Interviewer: The target is an HTH arsR-type domain-containing protein from unclassified Elusimicrobiota: MQYERIFKALSDKTRLRILYVLLKAGKALCICEIMDALQLAHYNISRHMKDLKVTGLVNEKRVGKFIFYALDDSGNRFIKDIIKAVDSIPGNDFRDDMGRLKKRLSLREDNKCVIGILKNGISK

The starting binder is a nanobody: EVQLVESGGGLVQAGGSLRLSCVASGISIRGDVMAWYRQPPGNERDWVATIYGSETDYADSVKGRFTVSRDNAKNTLYLQMNSLEPEDTATYYCWDFDYDIWGQGTLVTVSS

Predicted structure:
């Protein structure tokens, strides 16, 4: 594990936003859900996700055709302390992201379509 | 305590049907990504079906014959298995991806 790589990953606002929404969701998210929460394009989220996966902070898991991302806190105490530090960031800094995430996740909870929502001109 | 308990397995003739249930306790499965896996005798655990919101996906070997569904009110995941073949003989496991927990399994035996 290269500790400087982890701090470098955290020094980007978009990667912090991704980590924060994964942490507060308490569940794995597909890239579309992260896109909707952050209002960022697929390639942007995908690029940052690759950087986060290399650090070991985020795991990718495939279940059938679906790909999900989750925080990986299975590491040593250092990783757990990093996640704890992210958790301590004031919620107001990510309020809009979390509001959009909550709205997007309600589709799963209501057994509704969970794919491709923001691209249909619904997102403004 | 968090627990998944599968039921509904048993012995069935080829061409028959079974409905498996996976009842969760200690957690709500509402909104969770969930899946069915199966382990044939002497083999590795194979993916069968996934449910994610209204989206479902199936292994090629079971498409058109198996249907995964969820009843949030009963906190239960189902697998409807139709047109069963002897190759479907396995222990079937329910998996909650979000909590990364497995049930203990229910045995399905399909006789020719």
């Amino acid at each position: 594990m290269q500790y400087e790589r982890i701090f470098k990953a955290l020094s980007d606002k978009t990667r912090l936003r991704i980590l924060y929404v994964l942490l507060k969701a308490g569940k794995a998210l597909c890239i579309c859900e992260i896109m909707d929460a952050l209002q960022l394009a697929h390639y942007n989220i995908s690029r940052h996700m690759k950087d986060l996966k290399v650090t070991g902070l985020v795991n990718e898991k495939r279940v059938g055709k679906f790909i999900f991302y989750a925080l990986d806190d299975s590491g040593n105490r250092f990783i757990k302390d990093i996640i704890k530090a992210v958790d301590s960031i004031p919620g107001n800094d990510f309020r809009d992201d979390m509001g959009r995430l909550k709205k997007r996740l309600s589709l799963r909870e209501d057994n509704k379509c969970v794919i491709g929502i923001l691209k249909n001109g619904i997102s403004k | 305590e968090v627990q998944l308990v599968e039921s509904g397995g048993g012995l069935v003739q080829a061409g028959g049907s079974l409905r498996l249930s996976c009842v969760a306790s200690g957690i709500s499965i509402r909104g969770d990504v969930m899946a069915w896996y199966r382990q044939p005798p002497g083999n590795e655990r194979d993916w069968v079906a996934t449910i994610y919101g209204s989206e479902t996906d199936y292994a090629d070997s079971v498409k058109g014959r198996f249907t995964v569904s969820r009843d949030n009110a009963k906190n239960t995941l189902y697998l409807q298995m139709n047109s069963l073949e002897p190759e479907d003989t396995a222990t079937y496991y329910c998996w909650d991806f979000d909590y990364d927990i497995w049930g203990q399994g229910t045995l399905v035996t399909v006789s020719s």

How does it sit on the target?

Designer: Structures and outcomes alike are computed here, with nothing measured in a lab. Numbering runs sequentially along each chain, without an antibody scheme. The binder's CDR2 loop places Y52 against a hydrophobic patch formed by target C30, F66, F68 and V114. CDR1 meets charged target residues, including K27, E109 and D110, while CDR3 lies against target A28, K61, V63 and F68.

Interviewer: What does V33→E in CDR1 do?

Designer: It greatly reduces predicted binding. The valine rests against target F68, and the variant has no reliable placement on the target. A charged carboxylate probably makes a poor partner for that nonpolar ring. The starting design remains the baseline, the best so far, on which each variant is built.

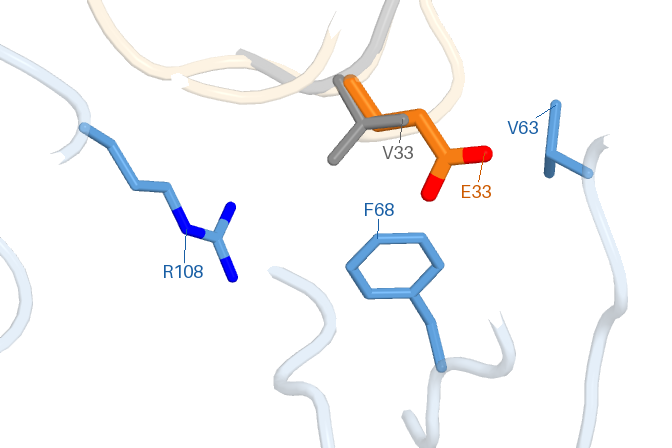
V33→E overlaid on the earlier pose, with the old side chain gray, the new one orange, and target V63, F68 and R108 blue. In every panel, a dashed line is a polar contact in that particular model; the text follows the consensus of the predictions, so the two can differ.

Interviewer: And Y52→E in CDR2?

Designer: Predicted binding is sharply reduced. The tyrosine touches target C30, F66, F68, R108 and V114 and hydrogen-bonds to target E33. With glutamate, no convincing complex forms in the prediction. The likely costs are losing the ring's broad surface and bringing a negative charge near target E33.

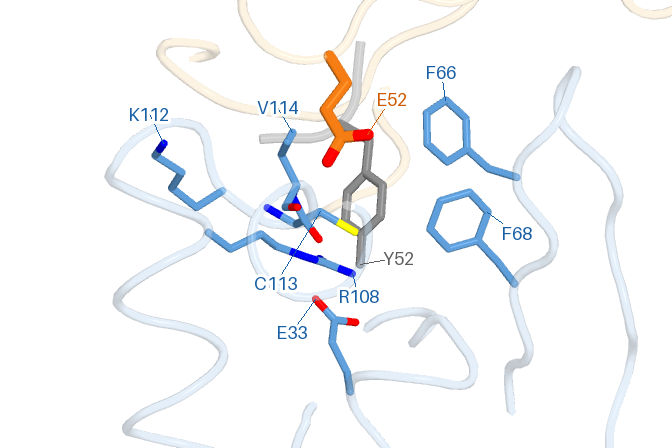
Y52→E with target E33, F66, F68, R108 and V114.

Interviewer: What about D57→Y, further along CDR2?

Designer: This reduces predicted binding by a wide margin. The aspartate lies against target K65 and hydrogen-bonds to its backbone. The variant's position is uncertain, so I can only infer that a bulky ring fits badly beside this target loop.

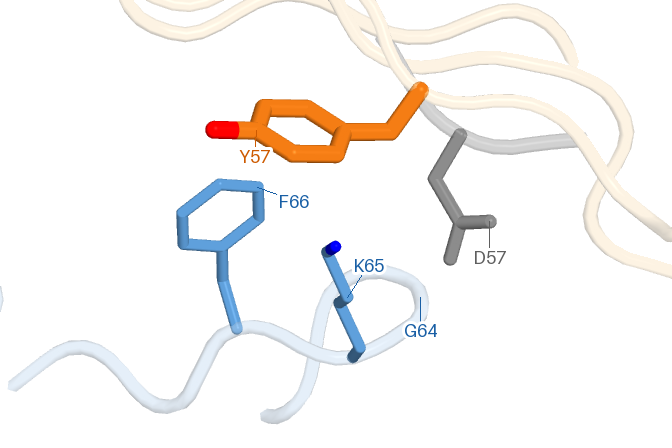
D57→Y beside target G64, K65 and F66.

Interviewer: How does D57→E compare?

Designer: Predicted binding is essentially unchanged. Glutamate keeps the bond to the target K65 backbone and also touches target G64 and F66, while binder D32 loses its salt bridge to target K27. Either carboxylate seems to serve here, and the baseline keeps D57.

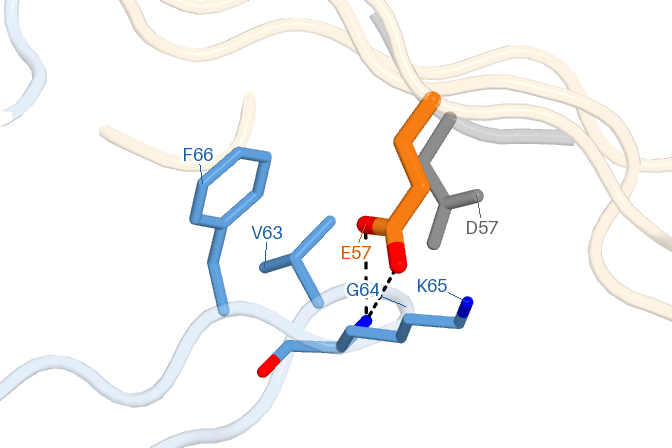
D57→E with target V63, G64, K65 and F66.

Interviewer: What happens with R30→Y in CDR1?

Designer: Predicted binding is reduced. Arginine leans on target E109, hydrogen-bonds to its backbone and forms a salt bridge with target D110. The tyrosine variant cannot be placed with confidence. This acidic stretch plausibly prefers a flexible, positive side chain.

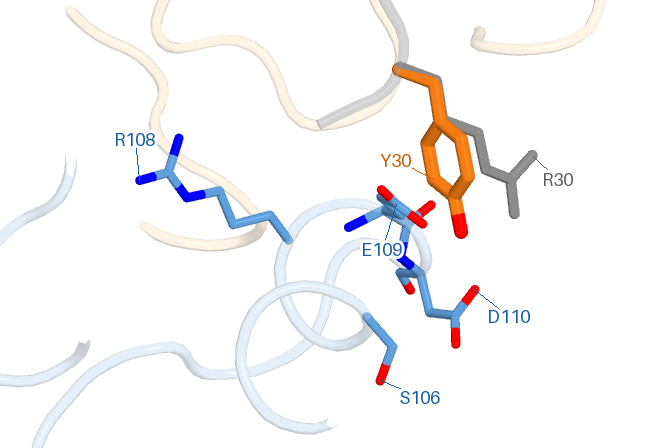
R30→Y overlaid on the earlier pose, near target R108, E109 and D110.

Interviewer: And S54→G in CDR2?

Designer: Predicted binding is improved, and this variant becomes the baseline. Serine touches target K112 and hydrogen-bonds to the backbones of target K112 and C113. Glycine retains only the backbone-to-backbone bond with K112, so the contacts alone don't explain the gain. Perhaps glycine's wider range of backbone angles lets the loop turn with less strain.

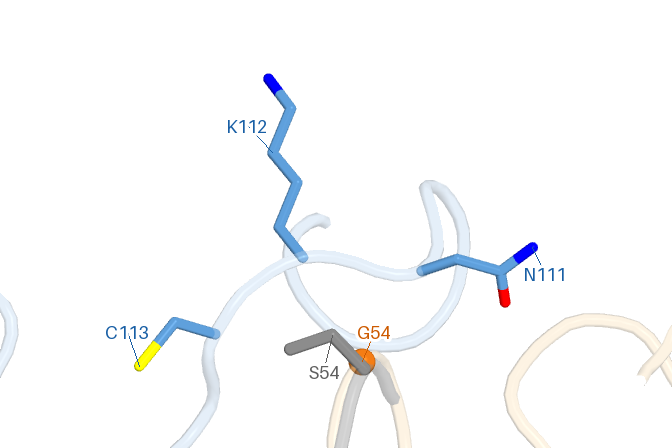
S54→G beside target N111, K112 and C113.

Interviewer: What do V33→R, Y52→L and G53→R do together?

Designer: They reduce predicted binding severely, and none is kept. In the baseline, binder V33 and Y52 share target F68, while G53 only grazes the target around R108 and K112. The variant has no dependable pose. Losing the ring or crowding in long, charged side chains could be responsible, but their effects can't be separated.

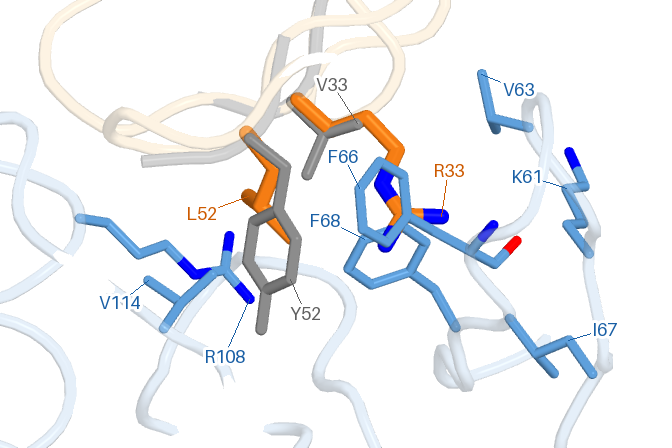
Y52→L and V33→R overlaid on the earlier pose, with target V63, F66, F68, R108 and V114.

Interviewer: What about Y52→F alone?

Designer: That improves predicted binding, so F52 joins G54 in the baseline. Phenylalanine gives up the hydrogen bond to target E33 but still meets target C30, F66, F68, R108 and V114. The ring appears to be what matters. In such nonpolar surroundings, the hydroxyl's bond may not repay the cost of removing it from water.

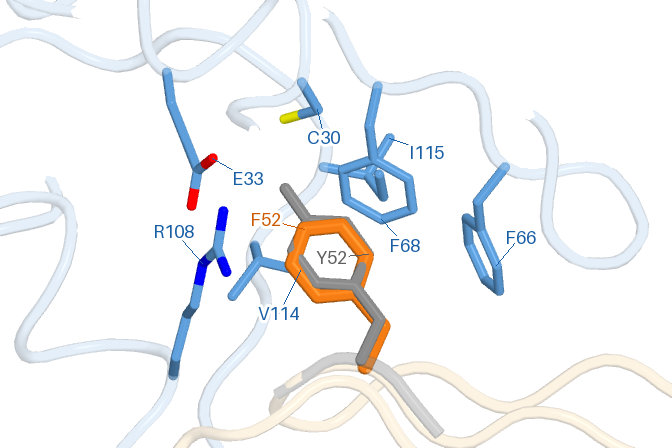
Y52→F among target C30, E33, F66, F68, R108 and V114.

Interviewer: How does the combination of S28→T, R30→K and F97→L fare?

Designer: Predicted binding is improved, and all three mutations are carried forward. Binder position 28 has no consistent target contact before or after. Lysine at 30 keeps a positive charge against target E109, though arginine's hydrogen bond and salt bridge are gone. In CDR3, leucine at 97 still touches target A28, K61 and F68 but leaves V63.

Next door, binder D98 gains contact with target K27 and a hydrogen bond to the target A28 backbone. The smaller leucine may let CDR3 settle differently, but no single mutation can take the credit.

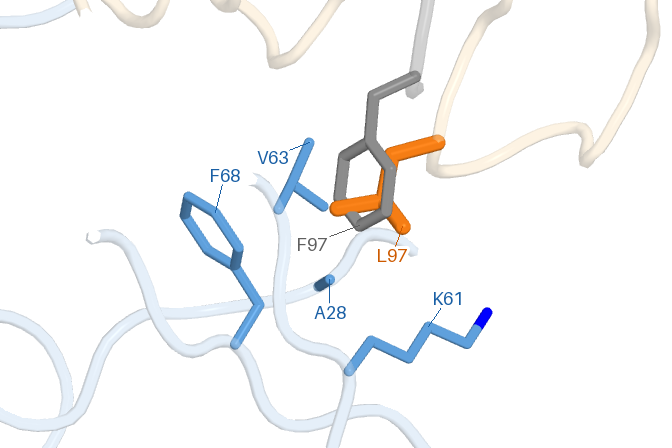
F97→L with target A28, K61, V63 and F68.

Interviewer: What does G31→K in CDR1 do?

Designer: It strongly reduces predicted binding. Glycine just brushes target R108 and E109, whereas lysine lies against E109 and forms a salt bridge with it. Binder W47 also gains contact with target V63. These additions don't account for the drop. The loop may need glycine's small size or flexibility.

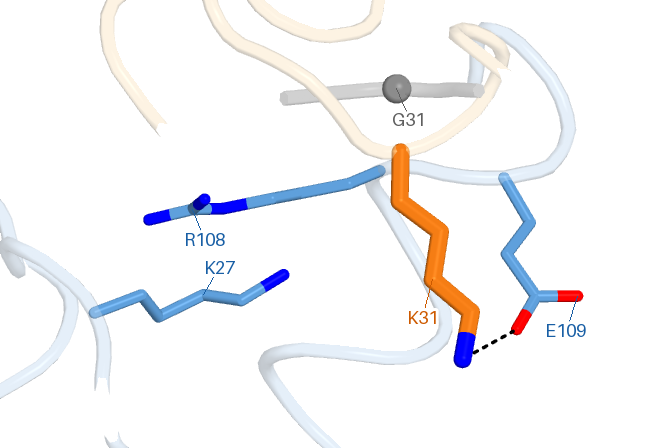
G31→K near target K27, R108 and E109.

Interviewer: And G53→N with E55→Y and D98→Q?

Designer: There is a large reduction in predicted binding. Where glycine hardly makes contact, asparagine meets target L107 and R108 and bonds to the R108 backbone. Tyrosine at 55 keeps target F66 and C113 but loses V114 and I115. Glutamine at 98 bonds to the backbone of target G26 instead of A28.

Binder T50 also loses target F66, and binder F52 loses target V114. Together, the mutations seem to loosen CDR2's fit on the hydrophobic patch.

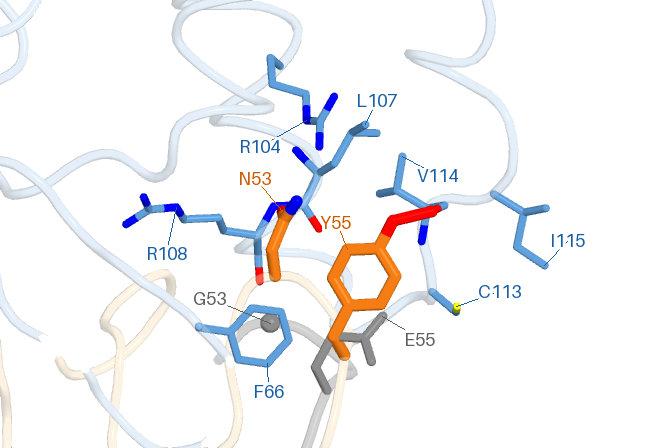
E55→Y and G53→N with target F66, L107, R108, C113, V114 and I115.

Interviewer: What about L97→Y in CDR3?

Designer: Predicted binding is reduced. Tyrosine reaches the same target residues as leucine: A28, K61 and F68. Elsewhere, binder G31 gains a backbone hydrogen bond to target R108 and binder W95 meets target K61, but binder F52 loses target C30 and R108. The larger, more polar side chain may shift the binder at F52's expense.

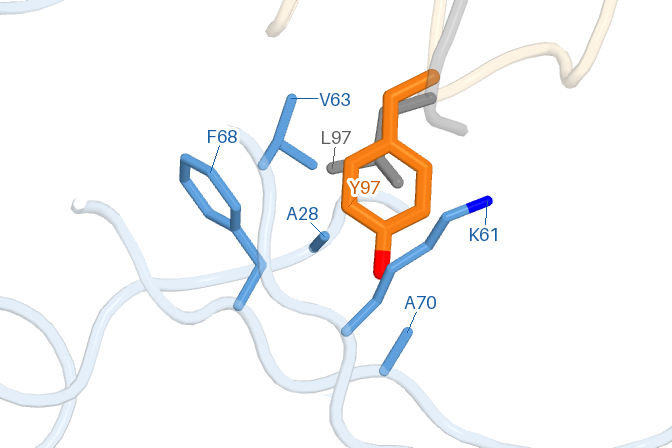
L97→Y with target A28, K61, V63 and F68.

Interviewer: How does E55→Q in CDR2 turn out?

Designer: It leaves predicted binding about unchanged, and E55 stays. Glutamine still lies along target F66, C113 and I115, losing V114. That suggests the side chain's shape matters more here than its charge.

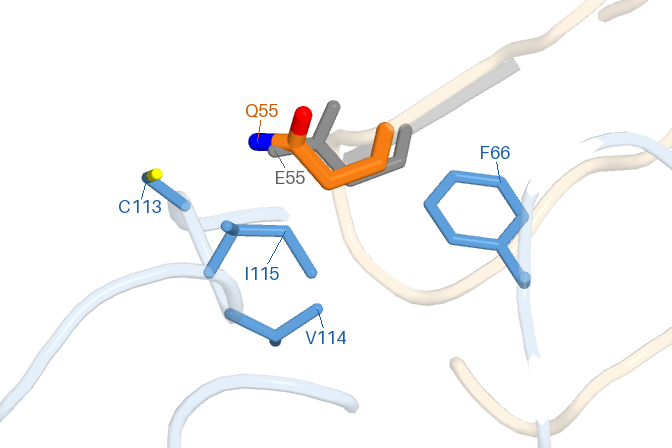
E55→Q beside target F66, C113, V114 and I115.

Interviewer: And T50→D in the same loop?

Designer: With aspartate, predicted binding is reduced. Threonine touches target V63 and F66, whereas aspartate reaches only V63. Giving up a methyl group and adding a charge probably suits this nonpolar strand surface poorly.

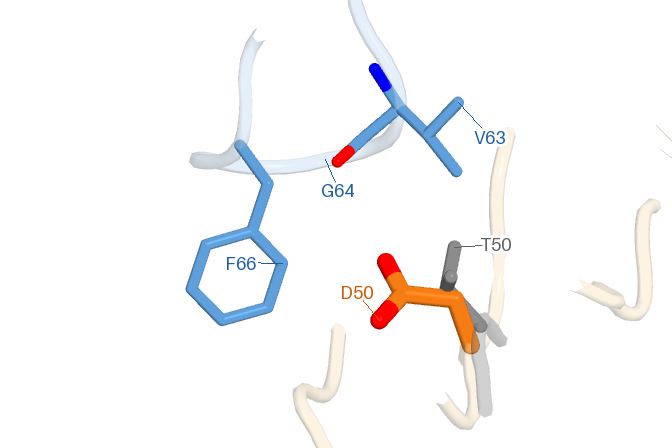
T50→D with target V63, G64 and F66.

Interviewer: What happens with D32→W in CDR1?

Designer: The mutation reduces predicted binding. In the baseline, aspartate forms salt bridges with target K27 and R108, while tryptophan finds no lasting contact. Bulk apparently cannot replace that charge pairing.

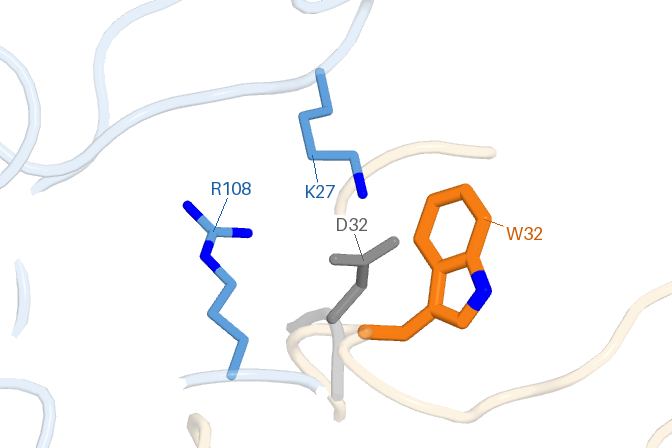
D32→W near target K27 and R108.

Interviewer: What about D32→V, T50→S and D98→Y together?

Designer: Predicted binding is greatly reduced, and no trustworthy pose emerges. Valine cannot make the salt bridges to target K27 and R108. Serine offers less surface to target V63 and F66, and tyrosine may disturb the fit at target K27 and A28. Any of these could contribute.

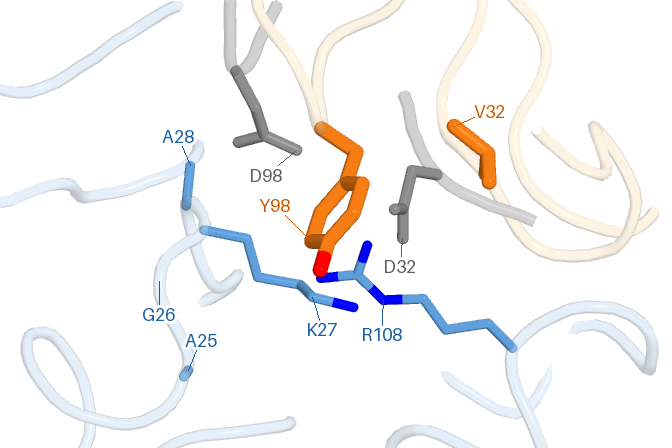
D98→Y and D32→V with target G26, K27, A28 and R108.

Interviewer: Which design comes out best overall?

Designer: The one carrying S28→T, R30→K, Y52→F, S54→G and F97→L. Its predicted binding is greatly improved over the start, and its interface is modelled with confidence.

Its sequence is: EVQLVESGGGLVQAGGSLRLSCVASGITIKGDVMAWYRQPPGNERDWVATIFGGETDYADSVKGRFTVSRDNAKNTLYLQMNSLEPEDTATYYCWDLDYDIWGQGTLVTVSS

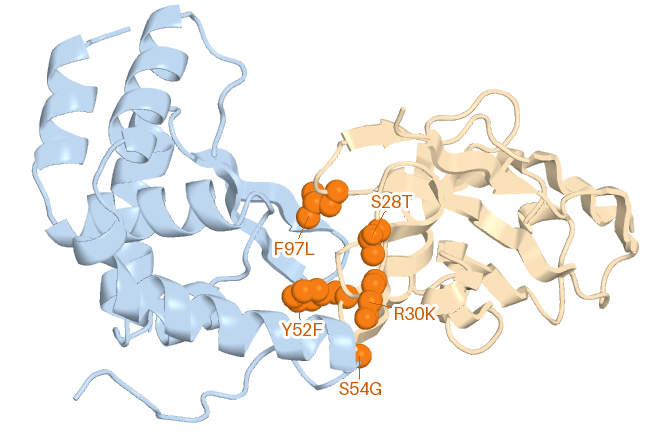
The whole final complex, with the target pale blue, the binder pale orange and side chains that differ from the start as orange spheres.

Interviewer: So what does this target want from a binder?

Designer: The predictions favor a largely nonpolar center. Phenylalanine at binder position 52 covers the patch around target F66, F68 and V114, supported by binder V33, T50, W95 and L97, though leucine's advantage appears only in combination.

Around that center, they favor aspartate at binder position 32 for target K27 and R108, a positive side chain at 30 beside target E109, and a carboxylate at 57 for the target K65 backbone. Binder D98 meets the target A28 backbone, and position 55 accepts glutamate or glutamine. Glycine is preferred at binder positions 31 and 54, and possibly at 53, where replacements occur only alongside other mutations.

The predictions argue against negative charge at binder positions 33, 50 and 52, tyrosine at 30, 57 and 97, and tryptophan at 32. They also discourage adding contacts elsewhere at the cost of F52's fit on the hydrophobic patch.